Nanobody edits against a Hyphomicrobiales nitrate reductase

The surface this nanobody covers is mostly a stretch of beta strands, where isoleucine, leucine and methionine side chains form a hydrophobic patch bordered by polar and charged residues. The target is nitrate reductase from Hyphomicrobiales incertae sedis, possibly just one domain of it. None of these binders has been made or tested, and all structures and binding effects are computed.

Target: MGLFSLGRRREPRNAELSRRIAAEVRTLLELAEEDAVSISQIDCGDAACAGGAETIILVMRKGQRTKAAKIPKAMHLVEDGDIEAGLKVLR

Starting nanobody: QVQLVESGGGLVQAGGSLRLSCAASGSDIGNYIVGWYRQAPGKQRELVAAISHKGGTAYADSVKGRFTLSRDNAKNTVYLQMNSLKPEDTAVYYCNVFYYDVYWGQGTQVTVSS

Computed backbone of the complex, before any changes:
């Protein structure tokens, strides 16, 4: 049976993408276990947003003000360089 | 200077409904991304739902189909309608607003008993 090779690759779901982005954020910022990261995708409706959406990164360090970055791309279009660039202007 | 006040929390039986409100003052939040987050004991604060100034929404997978976020700019308020509540929805619920800075409310407790 040739079915052993028929596994389908499917596009990552937003939950998978958000976990990957969050892990990269944690690594780049050297976040402690108690620190929180929130990754969300919000439809933007603006032609400037690649994929019709923007990705929002929140970084919640204990005892510090929550800082945020916006990437004007849907999560599936976000590359490591976008994350690095967003974190350099994290506000 | 945005001040946020959450309300509408309380104790509810599983399967029940609550409507949370996030009323803003100090600035018109019509241009902000507004979000609802929750934090259960021993867990990190996590996204529940968010809405952009153009009405685009995001929902955590765990709440899709059960929670609905809406915005009333005339009242400078955002609502979270929570239906079909489950014990795992028990948490302190926080709203925030984001433009350049992030501002948080103080939170409202939601407790869902089985």

Numbering runs sequentially along each chain, not by an antibody scheme. At the start, the binder's framework does much of the touching: Y37 lies against target L58, L47 against target S40, R45 against target M60, and W104 against target M60 and T66. Binder Q44 hydrogen-bonds to the target backbone at E33 and D35, while CDR1 and CDR3 supply further contacts. Each mutant is compared with the parent, meaning the best design so far. Edits always refer to binder positions.

Mutant 1. I33V with V102Y yields a binder that, compared to the parent, is predicted to grip the target far less firmly. In the parent, I33 in CDR1 rests on target I42 and I56, and V102 in CDR3 on target T66. The mutant cannot be placed reliably on the target. A shortened hydrophobic contact or a crowding ring could be responsible, but the pair does not separate them. Neither is kept.

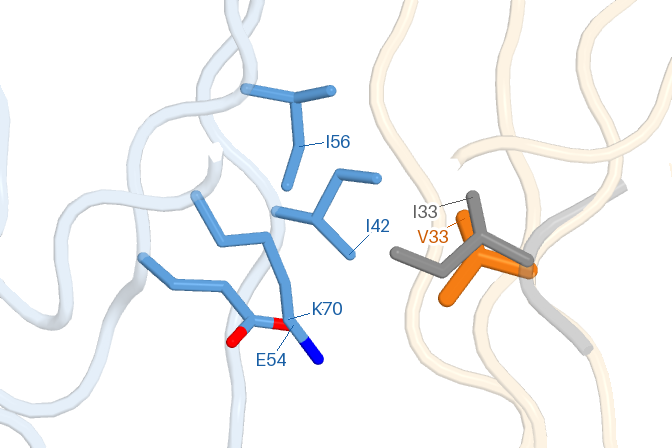
I33V laid onto the parent's pose, with the old side chain gray, the new one orange, and target I42, E54, I56 and K70 blue. The close-ups each come from a single predicted structure, whose polar contacts are dashed; the text counts only contacts that most of the models share.

Mutant 2. Our calculations indicate that F98I, in CDR3, favors complex formation with the target. The phenylalanine lies against target I56, A68 and K70, whereas the isoleucine settles on target L58. An aliphatic side chain may fit this hydrophobic patch more comfortably than a broad, flat ring. This mutant becomes the parent.

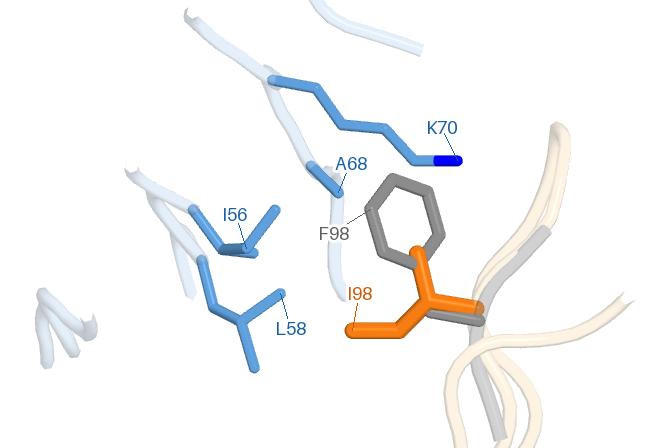
F98I beside target I56, L58, A68 and K70.

Mutant 3. Y32D vs. the parent: predicted stronger. Neither residue at this CDR1 position keeps a consistent contact with the target, and a backbone hydrogen bond between binder Y100 and target R91, which arrived with F98I, disappears. The contacts do not explain the gain. Y32D is carried forward.

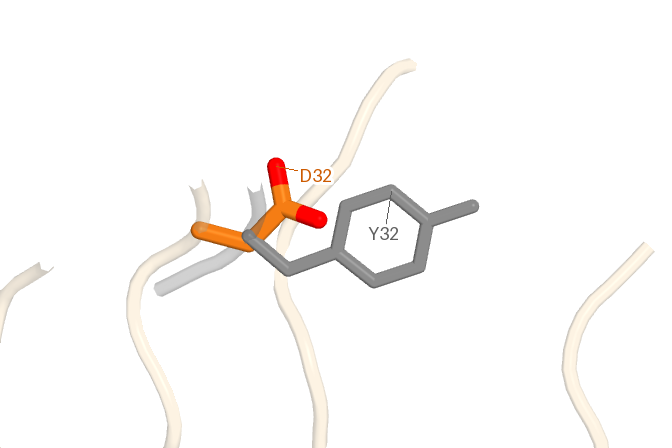
Y32D, with no target residue close enough to draw.

Mutant 4. S52T yields a binder expected to hold the target less firmly than the parent does. In CDR2, serine only grazes target I42 and D43, while threonine presses on I42. Elsewhere, binder Q44 loses its hydrogen bonds to the target backbone and binder W104 leaves target M60. The extra methyl group may nudge the whole nanobody out of position. S52 stays.

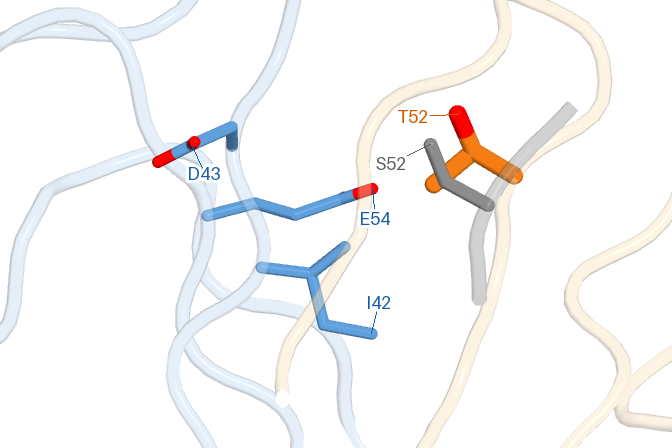
S52T near target I42, D43 and E54.

Mutant 5. By our calculations, K54F in CDR2 disfavors complex formation. The lysine lies on target G45, and the phenylalanine moves to neighboring C44. This target loop carries the acidic D43 and D46, so it plausibly prefers a flexible, positive side chain to a hydrophobic ring, although no salt bridge is seen. The edit is dropped.

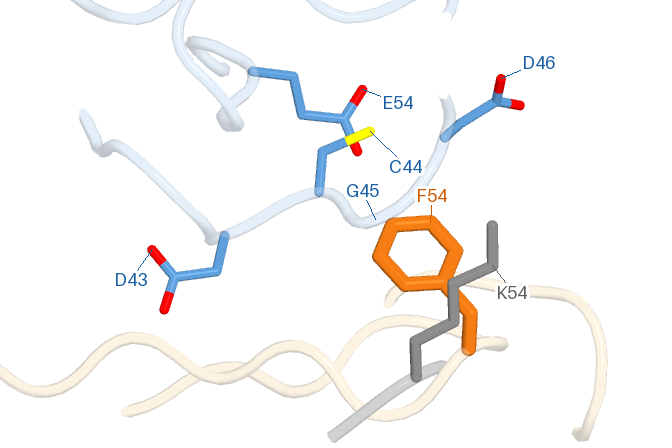
K54F beside target D43, C44, G45 and D46.

Mutant 6. S52F vs. the parent: predicted much weaker. Where the serine sits lightly beside target I42 and D43, phenylalanine leaves the binder without a dependable docking position. There are no new contacts to read, but the ring probably has too little room. The parent stands.

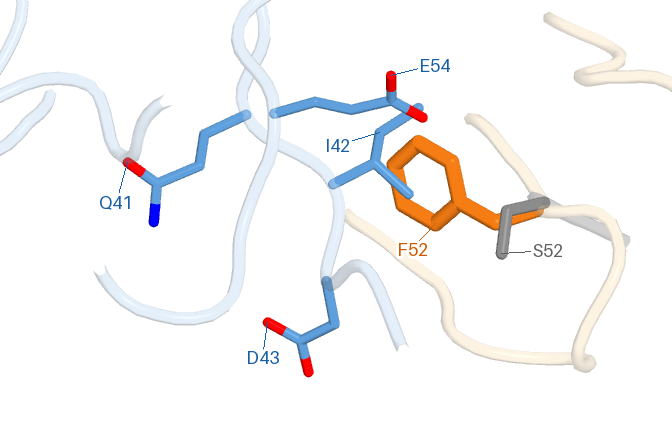
S52F laid onto the parent's pose, with target Q41, I42, D43 and E54.

Mutant 7. K54R with G56Y yields a binder predicted to grip the target more firmly than the parent. At CDR2 position 54, simple contact with target G45 becomes a hydrogen bond to its backbone. Glycine 56 only brushes target I42 and D43, but the tyrosine spreads over D43, C44 and G45, and a flat ring is well shaped to cover loop backbone. Binder I98 loses touch with target L58. This pair alone cannot apportion the credit, and both edits are kept.

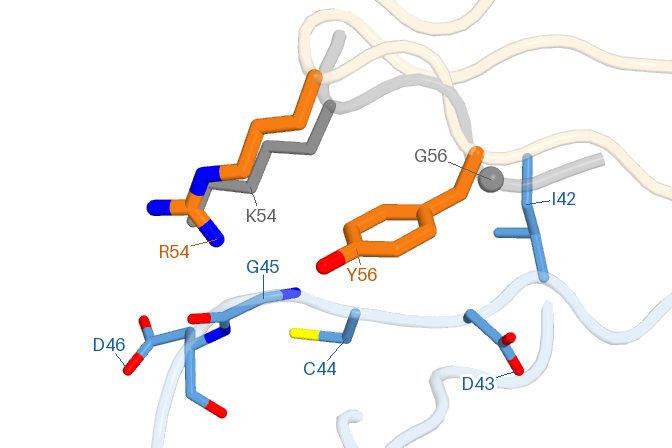
K54R and G56Y along target I42, D43, C44, G45 and D46.

Mutant 8. Our calculations indicate that D101E, in CDR3, is roughly neutral toward complex formation. Both acids form a salt bridge with target R65, whose long, flexible side chain can presumably absorb the difference in reach. The parent keeps D101.

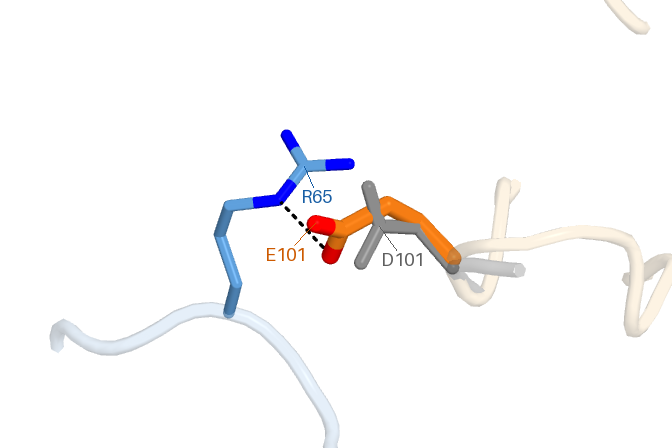
D101E next to target R65.

Mutant 9. I51L vs. the parent: predicted weaker. Both isomers make only glancing contact with target I42, but binder W104 comes away from target M60. The local contacts offer no explanation, though altered branching might change how CDR2 sits on the framework. I51 stays.

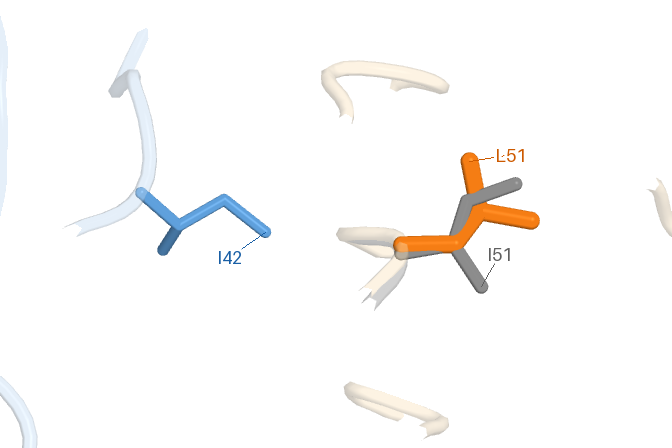
I51L near target I42.

Mutant 10. Y99G with Y100E yields a binder that is modelled to grip the target more firmly than the parent. Neither CDR3 tyrosine has a lasting target contact. Nor does the new glutamate, and the glycine just skims target K70. The visible gain is next door, where binder I98 returns to target L58 and makes a backbone hydrogen bond with target K70, while binder W104 gives up a contact with L58. The loop may be settling differently, through either edit or both. Both go forward.

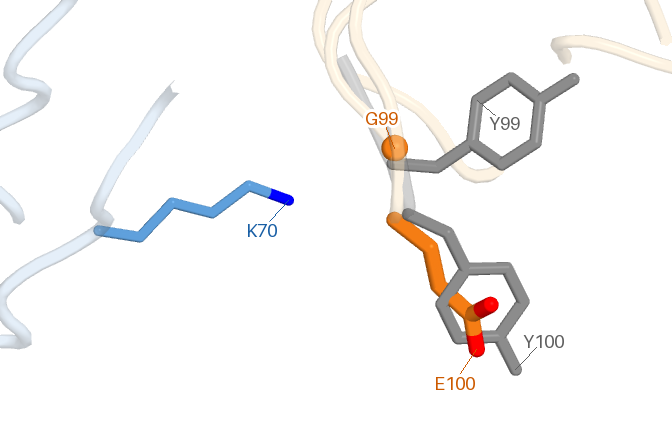
Y99G and Y100E with target K70.

Mutant 11. According to our calculations, S52P strongly disfavors complex formation. Serine by now rests on target I42, and proline touches D43 as well. Binder E100, V102 and W104 also pick up contacts with target R91, A68 and L58, respectively. However, binder Q44 loses its hold on target E33, D35 and A36. As with threonine, a change here seems to unseat a distant framework anchor, and the added contacts do not compensate. S52 stays.

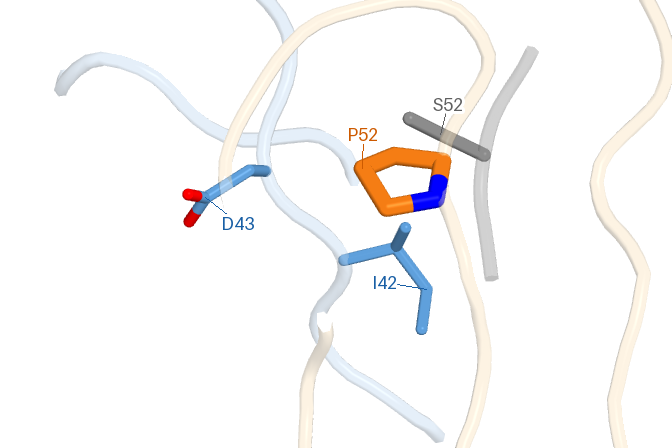
S52P beside target I42 and D43.

Mutant 12. Y56G with A58L vs. the parent: predicted much weaker. Removing the tyrosine uncovers much of the target loop from D43 to G45, and binder R54 slips from a hydrogen bond with target G45 to plain contact. Meanwhile, the leucine at CDR2 position 58 meets target S40 instead of I42, where the alanine sits. Losing the ring is a plausible cause, but the larger leucine may share the blame. Both edits are discarded.

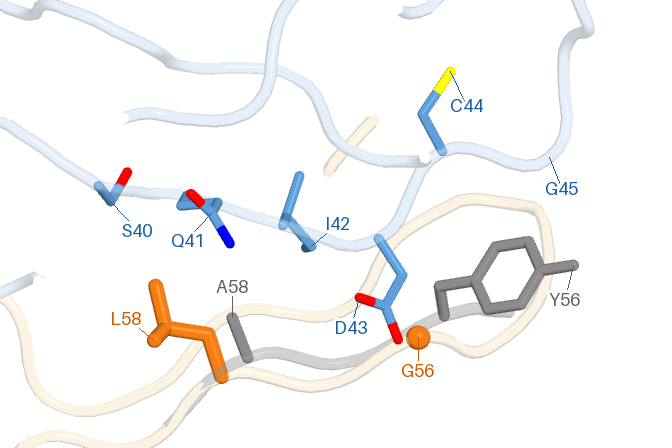
Y56G and A58L along target S40 through G45.

Mutant 13. R54K yields a binder predicted to grip the target about as firmly as the parent. Lysine makes the same hydrogen bond to the backbone of target G45. Arginine is therefore not special here, which suggests that G56Y supplies most of the gain in mutant 7. The parent retains R54.

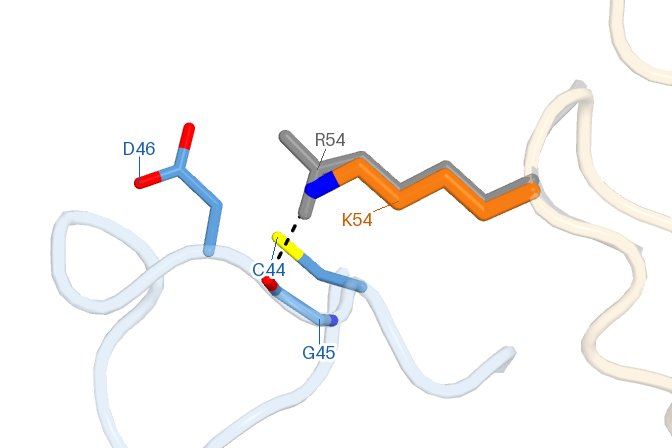
R54K beside target C44, G45 and D46.

Mutant 14. Our calculations indicate that V102R strongly disfavors complex formation. The valine sits against target T66, and with arginine no trustworthy bound arrangement emerges. A long, positive side chain may be both crowded and repelled near target R65 and K67. Crowding would also fit mutant 1, though V102Y is not isolated there. V102 stays.

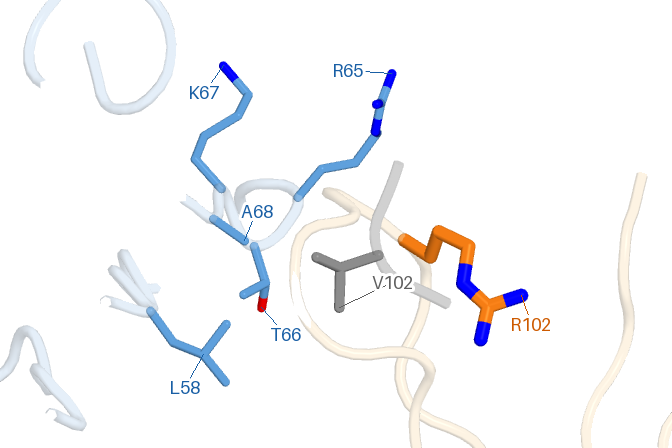
V102R laid onto the parent's pose, with target L58, R65, T66, K67 and A68.

Mutant 15. I98L vs. the parent: predicted about equivalent. Isoleucine touches target L58 and has the backbone hydrogen bond with target K70. Leucine lacks that bond but reaches across target I56, L58, A68 and K70, and binder W104 regains L58. The trade appears even, so I98 remains.

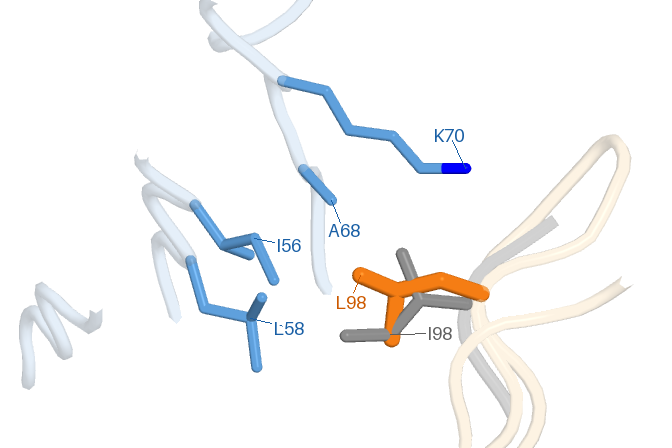
I98L among target I56, L58, A68 and K70.

Mutant 16. S52F with G99S yields a binder expected to grip the target far less firmly than the parent. The parent's S52 rests on target I42 and its G99 skims target K70, while the mutant's placement is too uncertain to interpret. S52F alone is already very damaging in mutant 6, so this says little about G99S. Neither is kept.

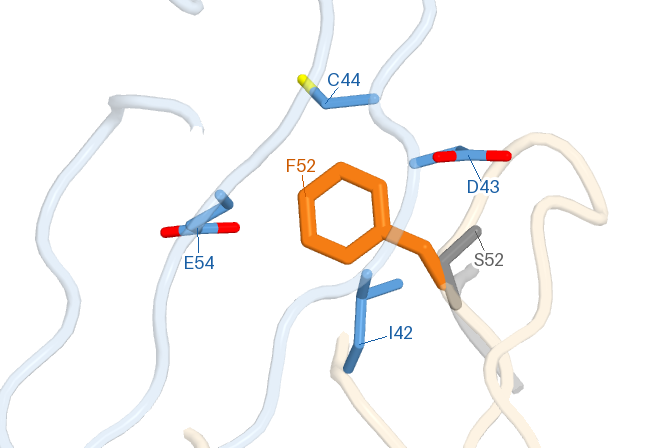
S52F near target I42, D43, C44 and E54.

Mutant 17. In our calculations, A50Y in CDR2 strongly disfavors complex formation. Alanine scarcely reaches target I42, whereas tyrosine pushes against target S40 and I56. Binder Y37 and Q44 gain hydrogen bonds to target S38 and the E34 backbone, respectively, but binder R45 leaves target M60 and binder I98 loses its bond with target K70. The rigid ring may wedge the surfaces into a poorer alignment. A50 stays.

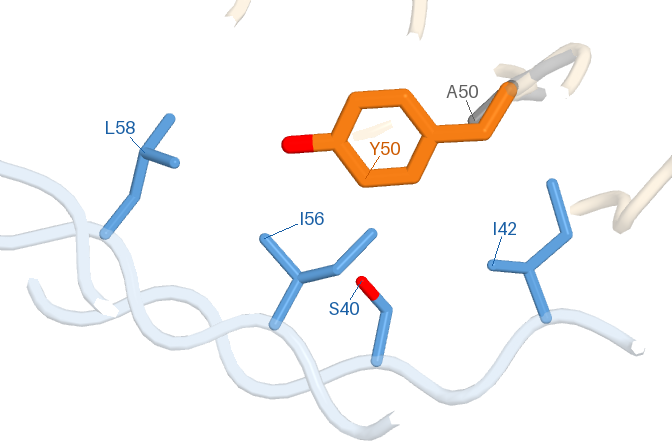
A50Y facing target S40, I42, I56 and L58.

Mutant 18. A50M with G99W vs. the parent: predicted about equivalent. Methionine goes beyond alanine's light touch to lie on target S40 and I42, while tryptophan gives up glycine's brush with target K70 and finds no stable partner. Binder R54 and W104 add contact with target G45 and L58, respectively. A flexible methionine may fit where tyrosine does not, although the edits could also be cancelling each other. The parent is unchanged.

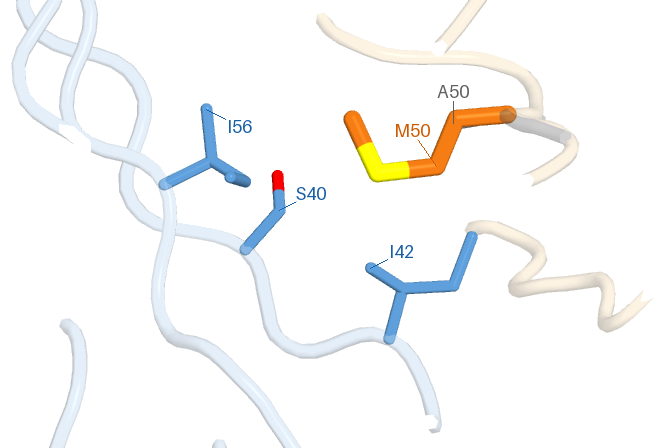
A50M facing target S40, I42 and I56.

The best design overall is mutant 10, which carries Y32D, K54R, G56Y, F98I, Y99G and Y100E. It is predicted to bind far better than the starting nanobody, and its interface is modelled with confidence.

Final nanobody: QVQLVESGGGLVQAGGSLRLSCAASGSDIGNDIVGWYRQAPGKQRELVAAISHRGYTAYADSVKGRFTLSRDNAKNTVYLQMNSLKPEDTAVYYCNVIGEDVYWGQGTQVTVSS

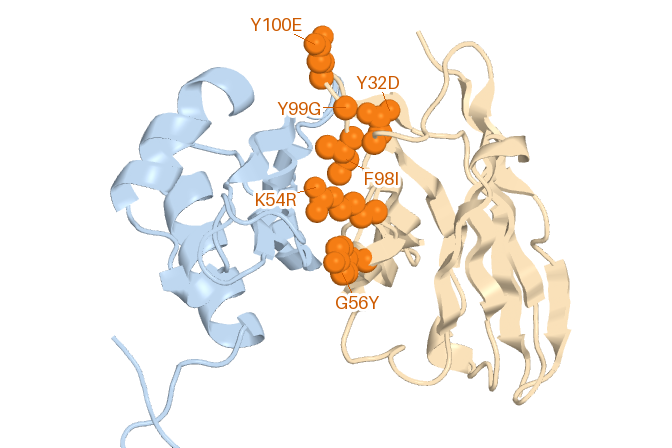
The final complex, with the target pale blue, the binder pale orange, and side chains that differ from the start as orange spheres.

So what does this target want? On its hydrophobic strands, the predictions favor isoleucine or leucine at binder position 98, alongside I33 on target I56, Y37 on target L58, and R45 and W104 on target M60. Around that patch, the favored designs keep Q44 bonded to the target backbone at E33 and D35, either acid at 101 facing target R65, and a compact valine at 102 against target T66. Over the target loop from D43 to G45, they favor tyrosine at 56 with arginine or lysine at 54. D32 and the G99/E100 pair are also favored, despite having little direct contact.

Near target I42, the predictions favor keeping binder I51 and especially the small S52, while A58 is only ever replaced alongside another edit. They argue against threonine, proline or phenylalanine at 52, tyrosine at 50, phenylalanine at 54 and arginine at 102. Several of these add local contact while loosening the framework's hold elsewhere, so judge each edit by what it does to the whole interface.